# Side-chain variants of a minibinder against a CZB domain-containing protein

The site on this CZB domain-containing protein from Gammaproteobacteria poses a problem of mixed chemistry. Its helices expose aliphatic and aromatic side chains among charged and amide groups, so a binder must cover nonpolar surface while accommodating polar neighbors. All structures and binding outcomes here are computed, and none has been checked by experiment.

Target sequence: MKIDHVLWKEAIYIHLLNNDDENCVNQHTECRLGKWYYQGEGRKFAGSEAFRRLEEPHKLVHQSGRLALAANMAGDQDAVVKYIQQMEQASVDVIKYIDALHN

Starting design: NRRRRKRYSIAEMIAEAEKLKQIAKKNGSSETVMAMAEILFRLLEKAKKSGKPEKLNEMFQIKIEYIIQELEEEEAKKQ

This is the structural model for those sequences.
């Protein structure tokens, strides 16, 4: 699951390079990590605090990435930087909670 | 000083990405840190070819900083 999350996040940078809009990326519920979390084998961890805590930072990663793409389309580079910083900070938490599930 | 740090060239950032890959390999870092360093390198090469690297330089520097943070956190857990 960590690799799928990282690949999704890296796609944001590719979209920024290509000047793609926010419609190129899915919501946190529809990516591979989201499907694992809400519908898939991740449900076996539902009693874990790390699993419960994973949801909000994961949602924030997707929201921030979409906002960065939208800001880029609006030509607001200061906002792009702000949203990318937010995305990366939330991604640290996503990785932390996924790591906690494997311990 | 902070302005100079925020204005690394694409070539300098590519060199940094290569160093991060080597450090992660030497440390036995997780698959995730190794992937982030490899993908950073590929993104920087793509940006260099695009002809608009300065537009995204600050974002790539942010990415480098977070990869370093993850690398350091994984190393600290071994201690």
């Amino acid at each position: 699951m960590k690799i799928d999350h990282v690949l999704w996040k890296e796609a944001i940078y590719i979209h920024l390079l290509n000047n793609d809009d926010e419609n190129c990326v899915n919501q946190h519920t529809e990516c591979r990590l989201g499907k694992w979390y809400y519908q898939g084998e991740g449900r076996k961890f539902a009693g874990s605090e790390a699993f419960r805590r994973l949801e909000e930072p994961h949602k924030l990663v997707h929201q921030s990435g979409r906002l960065a793409l939208a800001a880029n389309m609006a030509g607001d580079q200061d906002a792009v930087v702000k949203y990318i910083q937010q995305m990366e900070q939330a991604s640290v938490d996503v990785i932390k909670y996924i790591d906690a599930l494997h311990n | 000083n902070r302005r100079r740090r925020k204005r690394y060239s694409i070539a300098e950032m590519i060199a940094e990405a290569e160093k991060l890959k080597q450090i992660a390999k030497k440390n036995g870092s997780s698959e995730t840190v190794m992937a982030m360093a490899e993908i950073l390198f590929r993104l920087l090469e793509k940006a260099k070819k695009s002809g608009k690297p300065e537009k995204l330089n600050e974002m790539f520097q942010i990415k480098i900083e977070y990869i370093i943070q993850e690398l350091e956190e994984e190393e600290a857990k071994k201690q």

The 79-residue binder meets the target through its second and third helices. Each variant is compared with the parent sequence, meaning the best design up to that point.

## Ala47Val

Against the parent sequence, Ala47Val is predicted to leave binding essentially unchanged. In the second helix, alanine only grazes target Leu17, whereas valine rests against it. The added nonpolar contact brings no clear benefit, and Ala47 stays.

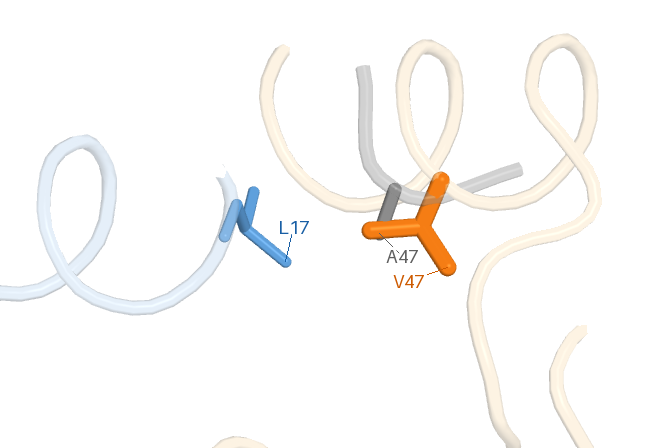
Ala47Val is shown beside target Leu17, with the old side chain in gray, the new one in orange and target residues in blue. In every panel, a dashed line is a polar contact in that particular model; a bond that most other predictions lack is treated as absent in the text.

## Lys63Ala

Lys63Ala amounts to a predicted downgrade in binding. This third-helix lysine forms a salt bridge with target Glu10 and lies against target Tyr13. With alanine, the complex cannot be modeled reliably. Losing the long side chain, its charge or both may be responsible, and the mutation is dropped.

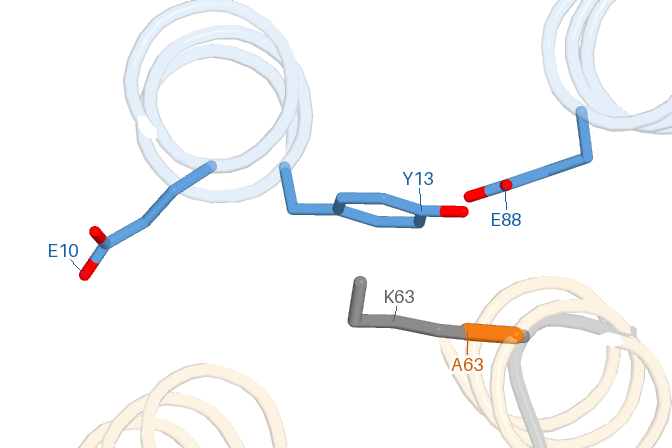
Lys63Ala is shown with target Glu10, Tyr13 and Glu88.

## Lys63His + Tyr66Gly

The Lys63His + Tyr66Gly variant is expected to bind far less tightly than the parent sequence. Histidine is shorter than lysine and mostly neutral, while glycine removes the third-helix ring that covers target Glu88, Gln89 and Val92 and may also loosen the helix. No dependable binding mode emerges. The two effects cannot be separated, and both mutations are discarded.

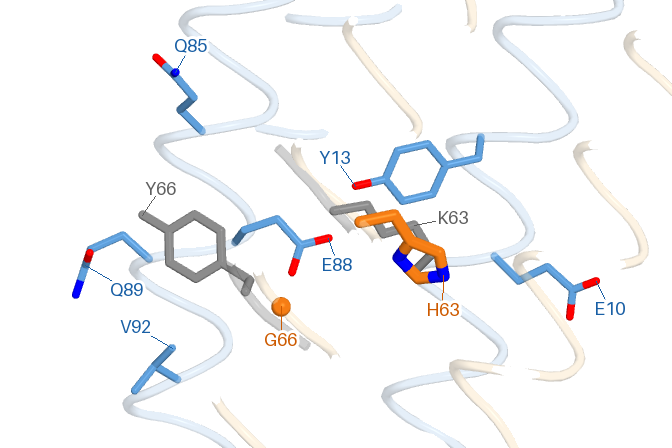
Lys63His + Tyr66Gly is shown with target Glu10, Tyr13, Gln85, Glu88, Gln89 and Val92.

## Ala47Ile + Phe60Tyr

Predicted affinity for Ala47Ile + Phe60Tyr goes down. In the parent sequence, Phe60 in the third helix leans on target Leu17, which Ala47 just reaches. Added bulk and a hydroxyl could crowd this nonpolar spot, but the variant's placement is too uncertain to tell. Neither mutation is kept.

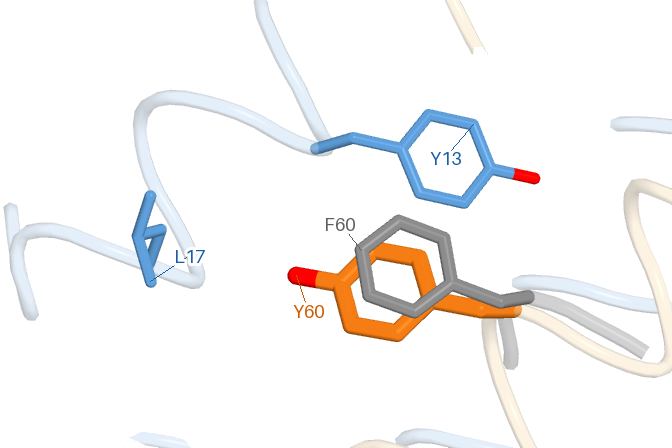
Phe60Tyr is shown with target Tyr13 and Leu17.

## Glu31Gln

When binding to the target is modeled, Glu31Gln binds less strongly than the parent sequence. Glu31, in the second helix, touches target Ile3, and the similarly sized but neutral glutamine yields no reliable complex. That nonpolar contact does not explain the loss. Glu31 is retained.

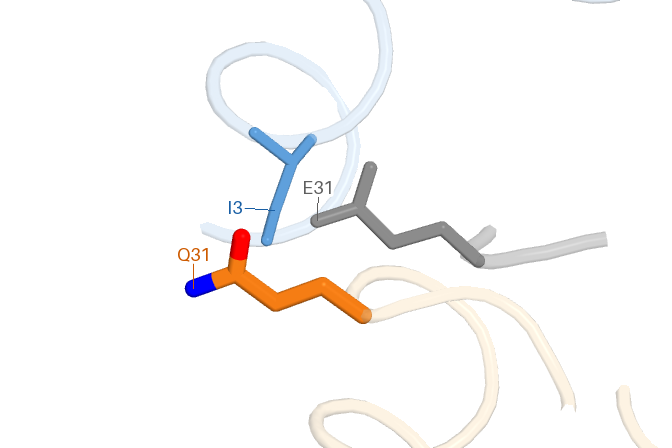
Glu31Gln is shown with target Ile3.

## Leu43Lys

For Leu43Lys, predicted binding deteriorates sharply. Leucine in the second helix sits against target Tyr13 and Ile14, whereas the lysine variant has no well-defined position on the target. Burying a charge against these largely nonpolar side chains is a likely cost, and the mutation is rejected.

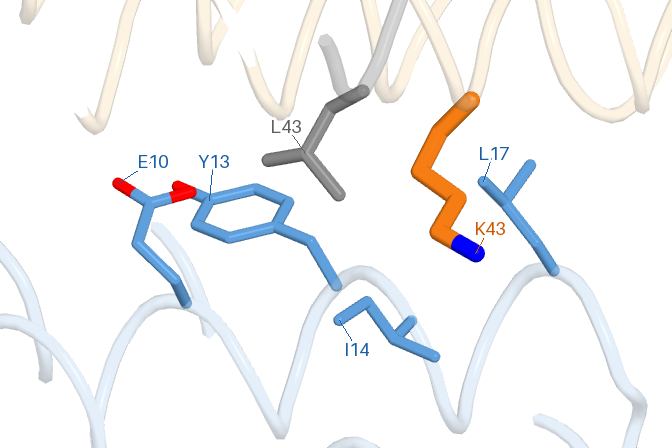
Leu43Lys is shown with target Glu10, Tyr13, Ile14 and Leu17.

## Ala35Gly + Ile39Gly

Ala35Gly + Ile39Gly is predicted to leave the binder about as effective as the parent sequence. Position 35 loses its faint contact with target Ile3, and position 39 goes from resting on target Glu10 to skimming it. These second-helix side chains apparently contribute little, but the glycines offer no gain and are not adopted.

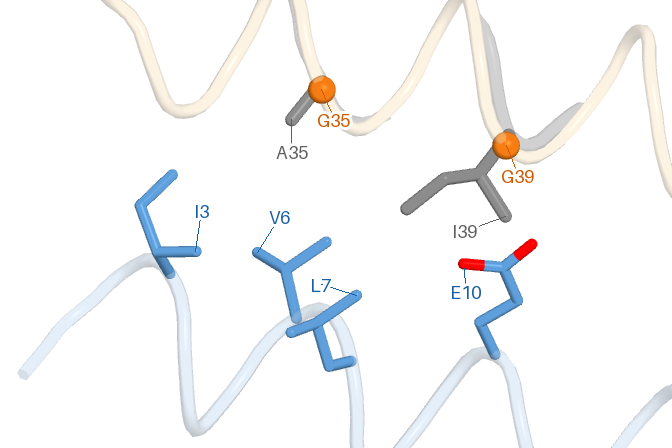
Ala35Gly + Ile39Gly is shown with target Ile3, Val6, Leu7 and Glu10.

## Met59Phe + Phe60Tyr

Met59Phe + Phe60Tyr represents a step down in predicted binding. In the third helix, Met59 fits against target Leu16, Val80 and Ile84, and Phe60 meets target Leu17. The variant cannot be placed with confidence. A rigid ring may fit worse than flexible methionine, but Phe60Tyr appears in both this and the earlier weaker pair and could itself be responsible. Both mutations are set aside.

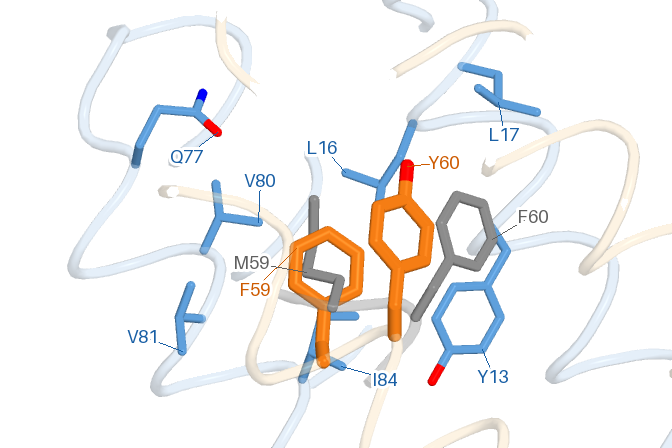
Met59Phe + Phe60Tyr is shown with target Tyr13, Leu16, Leu17, Gln77, Val80, Val81 and Ile84.

## Met36Asn

The Met36Asn variant should, by prediction, bind more tightly than the parent sequence. Both side chains touch target Val6 from the second helix, and the salt bridge between binder Lys63 and target Glu10 disappears. The contacts do not explain the gain, though they suggest that this bridge is dispensable. Met36Asn enters the parent sequence.

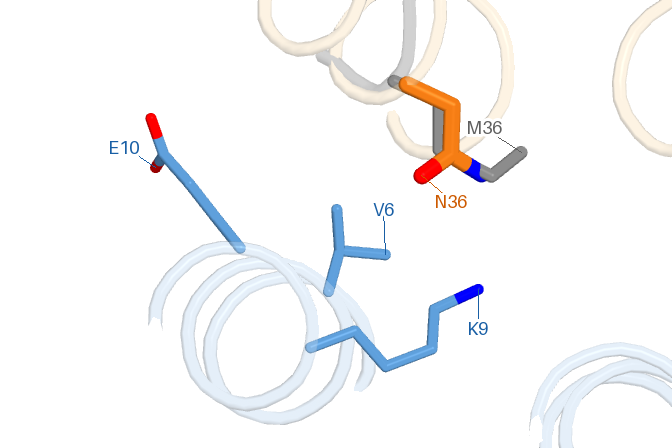
Met36Asn is shown with target Val6, Lys9 and Glu10.

## Arg2Ala + Tyr66Arg

Predicted affinity falls for Arg2Ala + Tyr66Arg. Position 2, in a loop, has no lasting target contact with either side chain. Arg66 still reaches target Val92 but gives up the tyrosine's contacts with target Glu88 and Gln89, and binder Asn36 loses its contact with target Val6. Removal of the ring is the likelier cause, although it is not isolated. The pair is dropped.

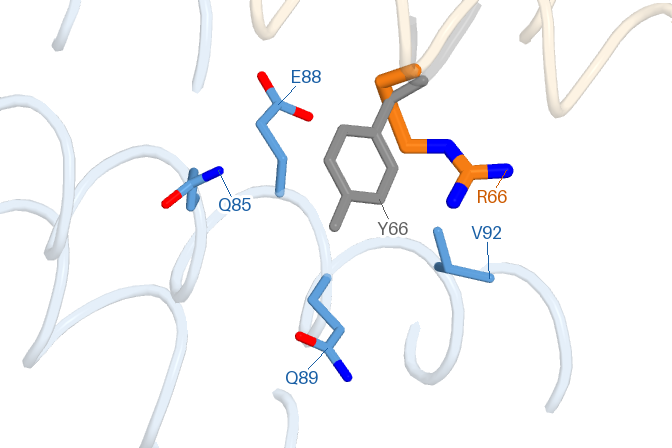
Tyr66Arg is shown with target Gln85, Glu88, Gln89 and Val92.

## Tyr66Phe

In the modeled complex, Tyr66Phe binds more strongly than the parent sequence. Phenylalanine keeps the contacts with target Glu88, Gln89 and Val92 and adds target Gln85. Without a hydroxyl to solvate, the ring may lie more comfortably across the nonpolar portions of these side chains. Tyr66Phe is carried forward with Met36Asn.

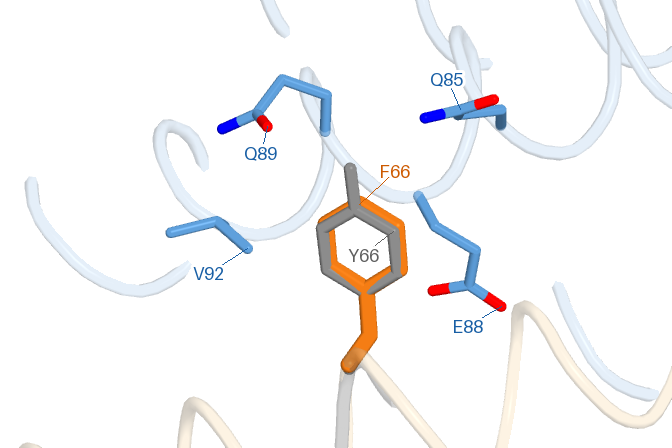
Tyr66Phe is shown with target Gln85, Glu88, Gln89 and Val92.

## Leu43Val

With Leu43Val, computed binding stays about the same. Valine preserves the leucine's contact with target Tyr13. Elsewhere, binder Thr32 meets target Ile95, binder Ala35 meets target Val6, and binder Asn36 hydrogen-bonds to target Lys9, all without net benefit. A smaller nonpolar side chain seems sufficient, but Leu43 remains.

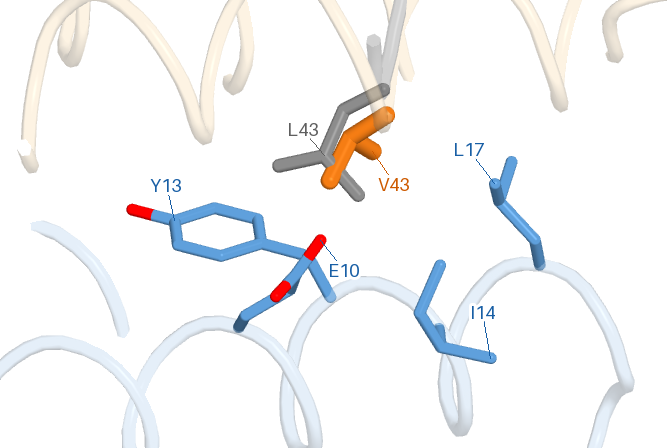
Leu43Val is shown with target Glu10, Tyr13, Ile14 and Leu17.

## Arg5His + Glu31Phe

Arg5His + Glu31Phe is predicted to make a poorer binder than the parent sequence. Loop position 5 loses a marginal contact with target Gln85, while Phe31 touches target Ile3 as glutamate does. Binder Thr32 trades target Lys2 and Val6 for Ile95, and binder Met59 trades target Tyr13 for Val80. This shift may be unfavorable, as may losing the charge at position 31, which Glu31Gln also removes. Neither mutation is isolated, and neither is kept.

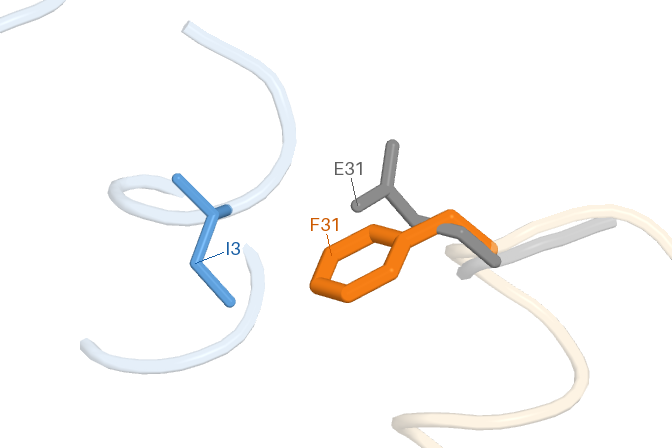
Glu31Phe is shown with target Ile3.

## Leu43Arg

Leu43Arg is a large downgrade in predicted binding. Leucine lies against target Tyr13, but arginine leaves no trustworthy model of the complex. Together with the lysine and valine results, this suggests that the position tolerates less bulk but not a long, positively charged side chain. Leu43 is retained.

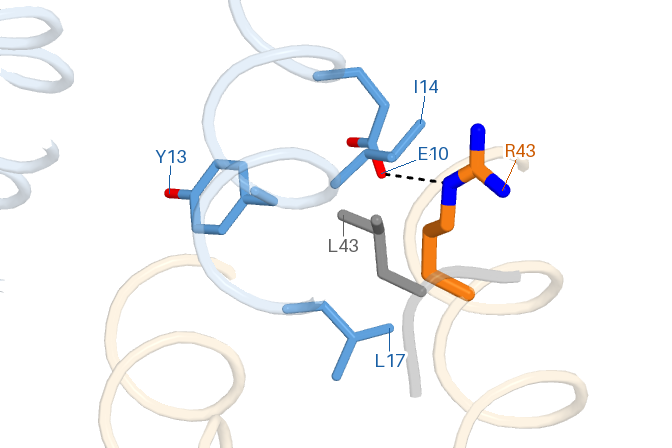
Leu43Arg is shown with target Glu10, Tyr13, Ile14 and Leu17.

## Ser50Arg

The Ser50Arg variant is expected to bind about as well as the parent sequence. Serine in the second helix makes no persistent target contact, whereas arginine lies along target Leu17 and hydrogen-bonds to its backbone. The cost of ordering a flexible side chain may offset these interactions. Ser50 stays.

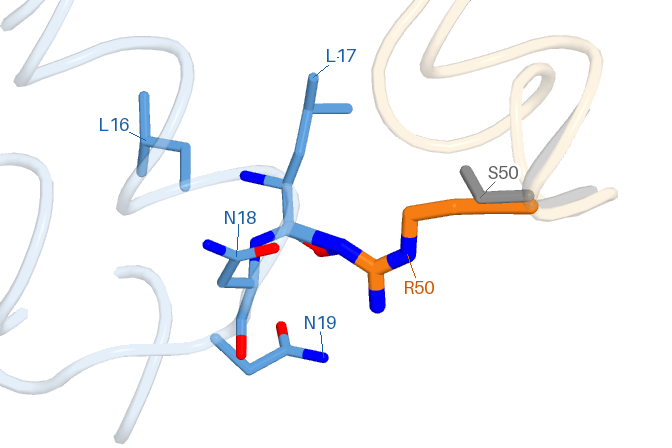
Ser50Arg is shown with target Leu16, Leu17, Asn18 and Asn19.

## Asn36Glu

Predicted affinity for Asn36Glu holds roughly level. Asparagine only brushes target Val6 and Lys9 in the current parent sequence. Glutamate contacts Val6 more fully and forms a salt bridge with Lys9, but also approaches target Glu88. Attraction and repulsion plausibly cancel, and Asn36 is kept.

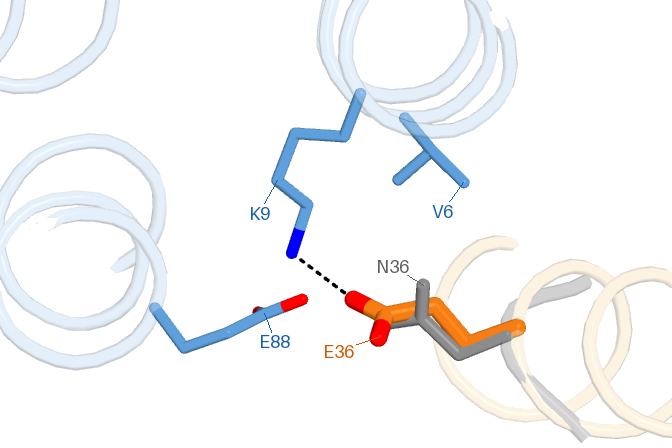
Asn36Glu is shown with target Val6, Lys9 and Glu88.

## Leu56Phe + Glu58Arg

Modeled against the target, Leu56Phe + Glu58Arg binds more strongly than the parent sequence. In the third helix, Phe56 extends the leucine's contact with target Leu17 to target Leu16 and Asn72. Arg58 keeps the glutamate's contact with target Val81 and adds a salt bridge with target Asp78. Binder Lys55 also regains the hydrogen bonds to target Asn19 and Asn72 seen in the starting design. Broader coverage and complementary charge may both help, but their shares are unknown. Both mutations are adopted.

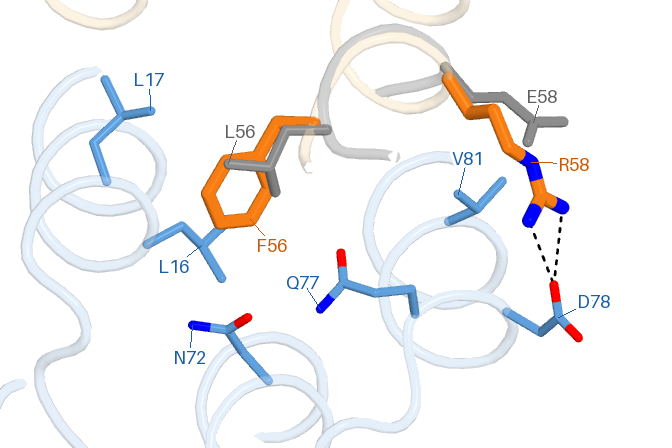
Leu56Phe + Glu58Arg is shown with target Leu16, Leu17, Asn72, Gln77, Asp78 and Val81.

## Overall best design

The best design carries Met36Asn + Leu56Phe + Glu58Arg + Tyr66Phe. It is predicted to bind far better than the starting design, and its interface is modeled with confidence.

Final sequence: NRRRRKRYSIAEMIAEAEKLKQIAKKNGSSETVMANAEILFRLLEKAKKSGKPEKFNRMFQIKIEFIIQELEEEEAKKQ

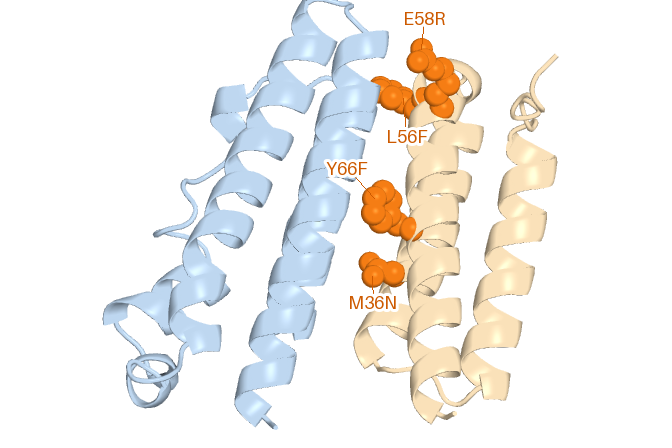
The final complex is shown with the target in pale blue, the binder in pale orange and the side chains that differ from the start as orange spheres.

## What the target wants from a binder

The predictions favor a nonpolar center with matched polar groups around it. Binder position 43 suits leucine or valine against target Tyr13, and Met59 covers target Tyr13, Leu16 and Ile84. Phenylalanine is preferred at position 66, across target Gln85, Glu88, Gln89 and Val92. Phe56 near target Leu16 and Leu17 and Arg58 opposite target Asp78 are favored as a pair.

Among the binder's polar residues, the models support keeping Glu31 and Lys63, with asparagine or glutamate at position 36. In the final complex, Lys63 lies against target Tyr13 and pairs with target Glu88, despite nearby target Lys9. Binder Arg42 pairs with target Glu10 and binder Lys55 hydrogen-bonds to target Asn19 and Asn72, though neither is varied here.

The predictions most clearly disfavor lysine or arginine at binder position 43. Variants that remove the ring at 66 or place tyrosine at 60 also fare worse, although each contains a second mutation. Extra contact with target Leu17 from position 47 or 50 brings no predicted gain, so an added contact alone is not evidence of a better design.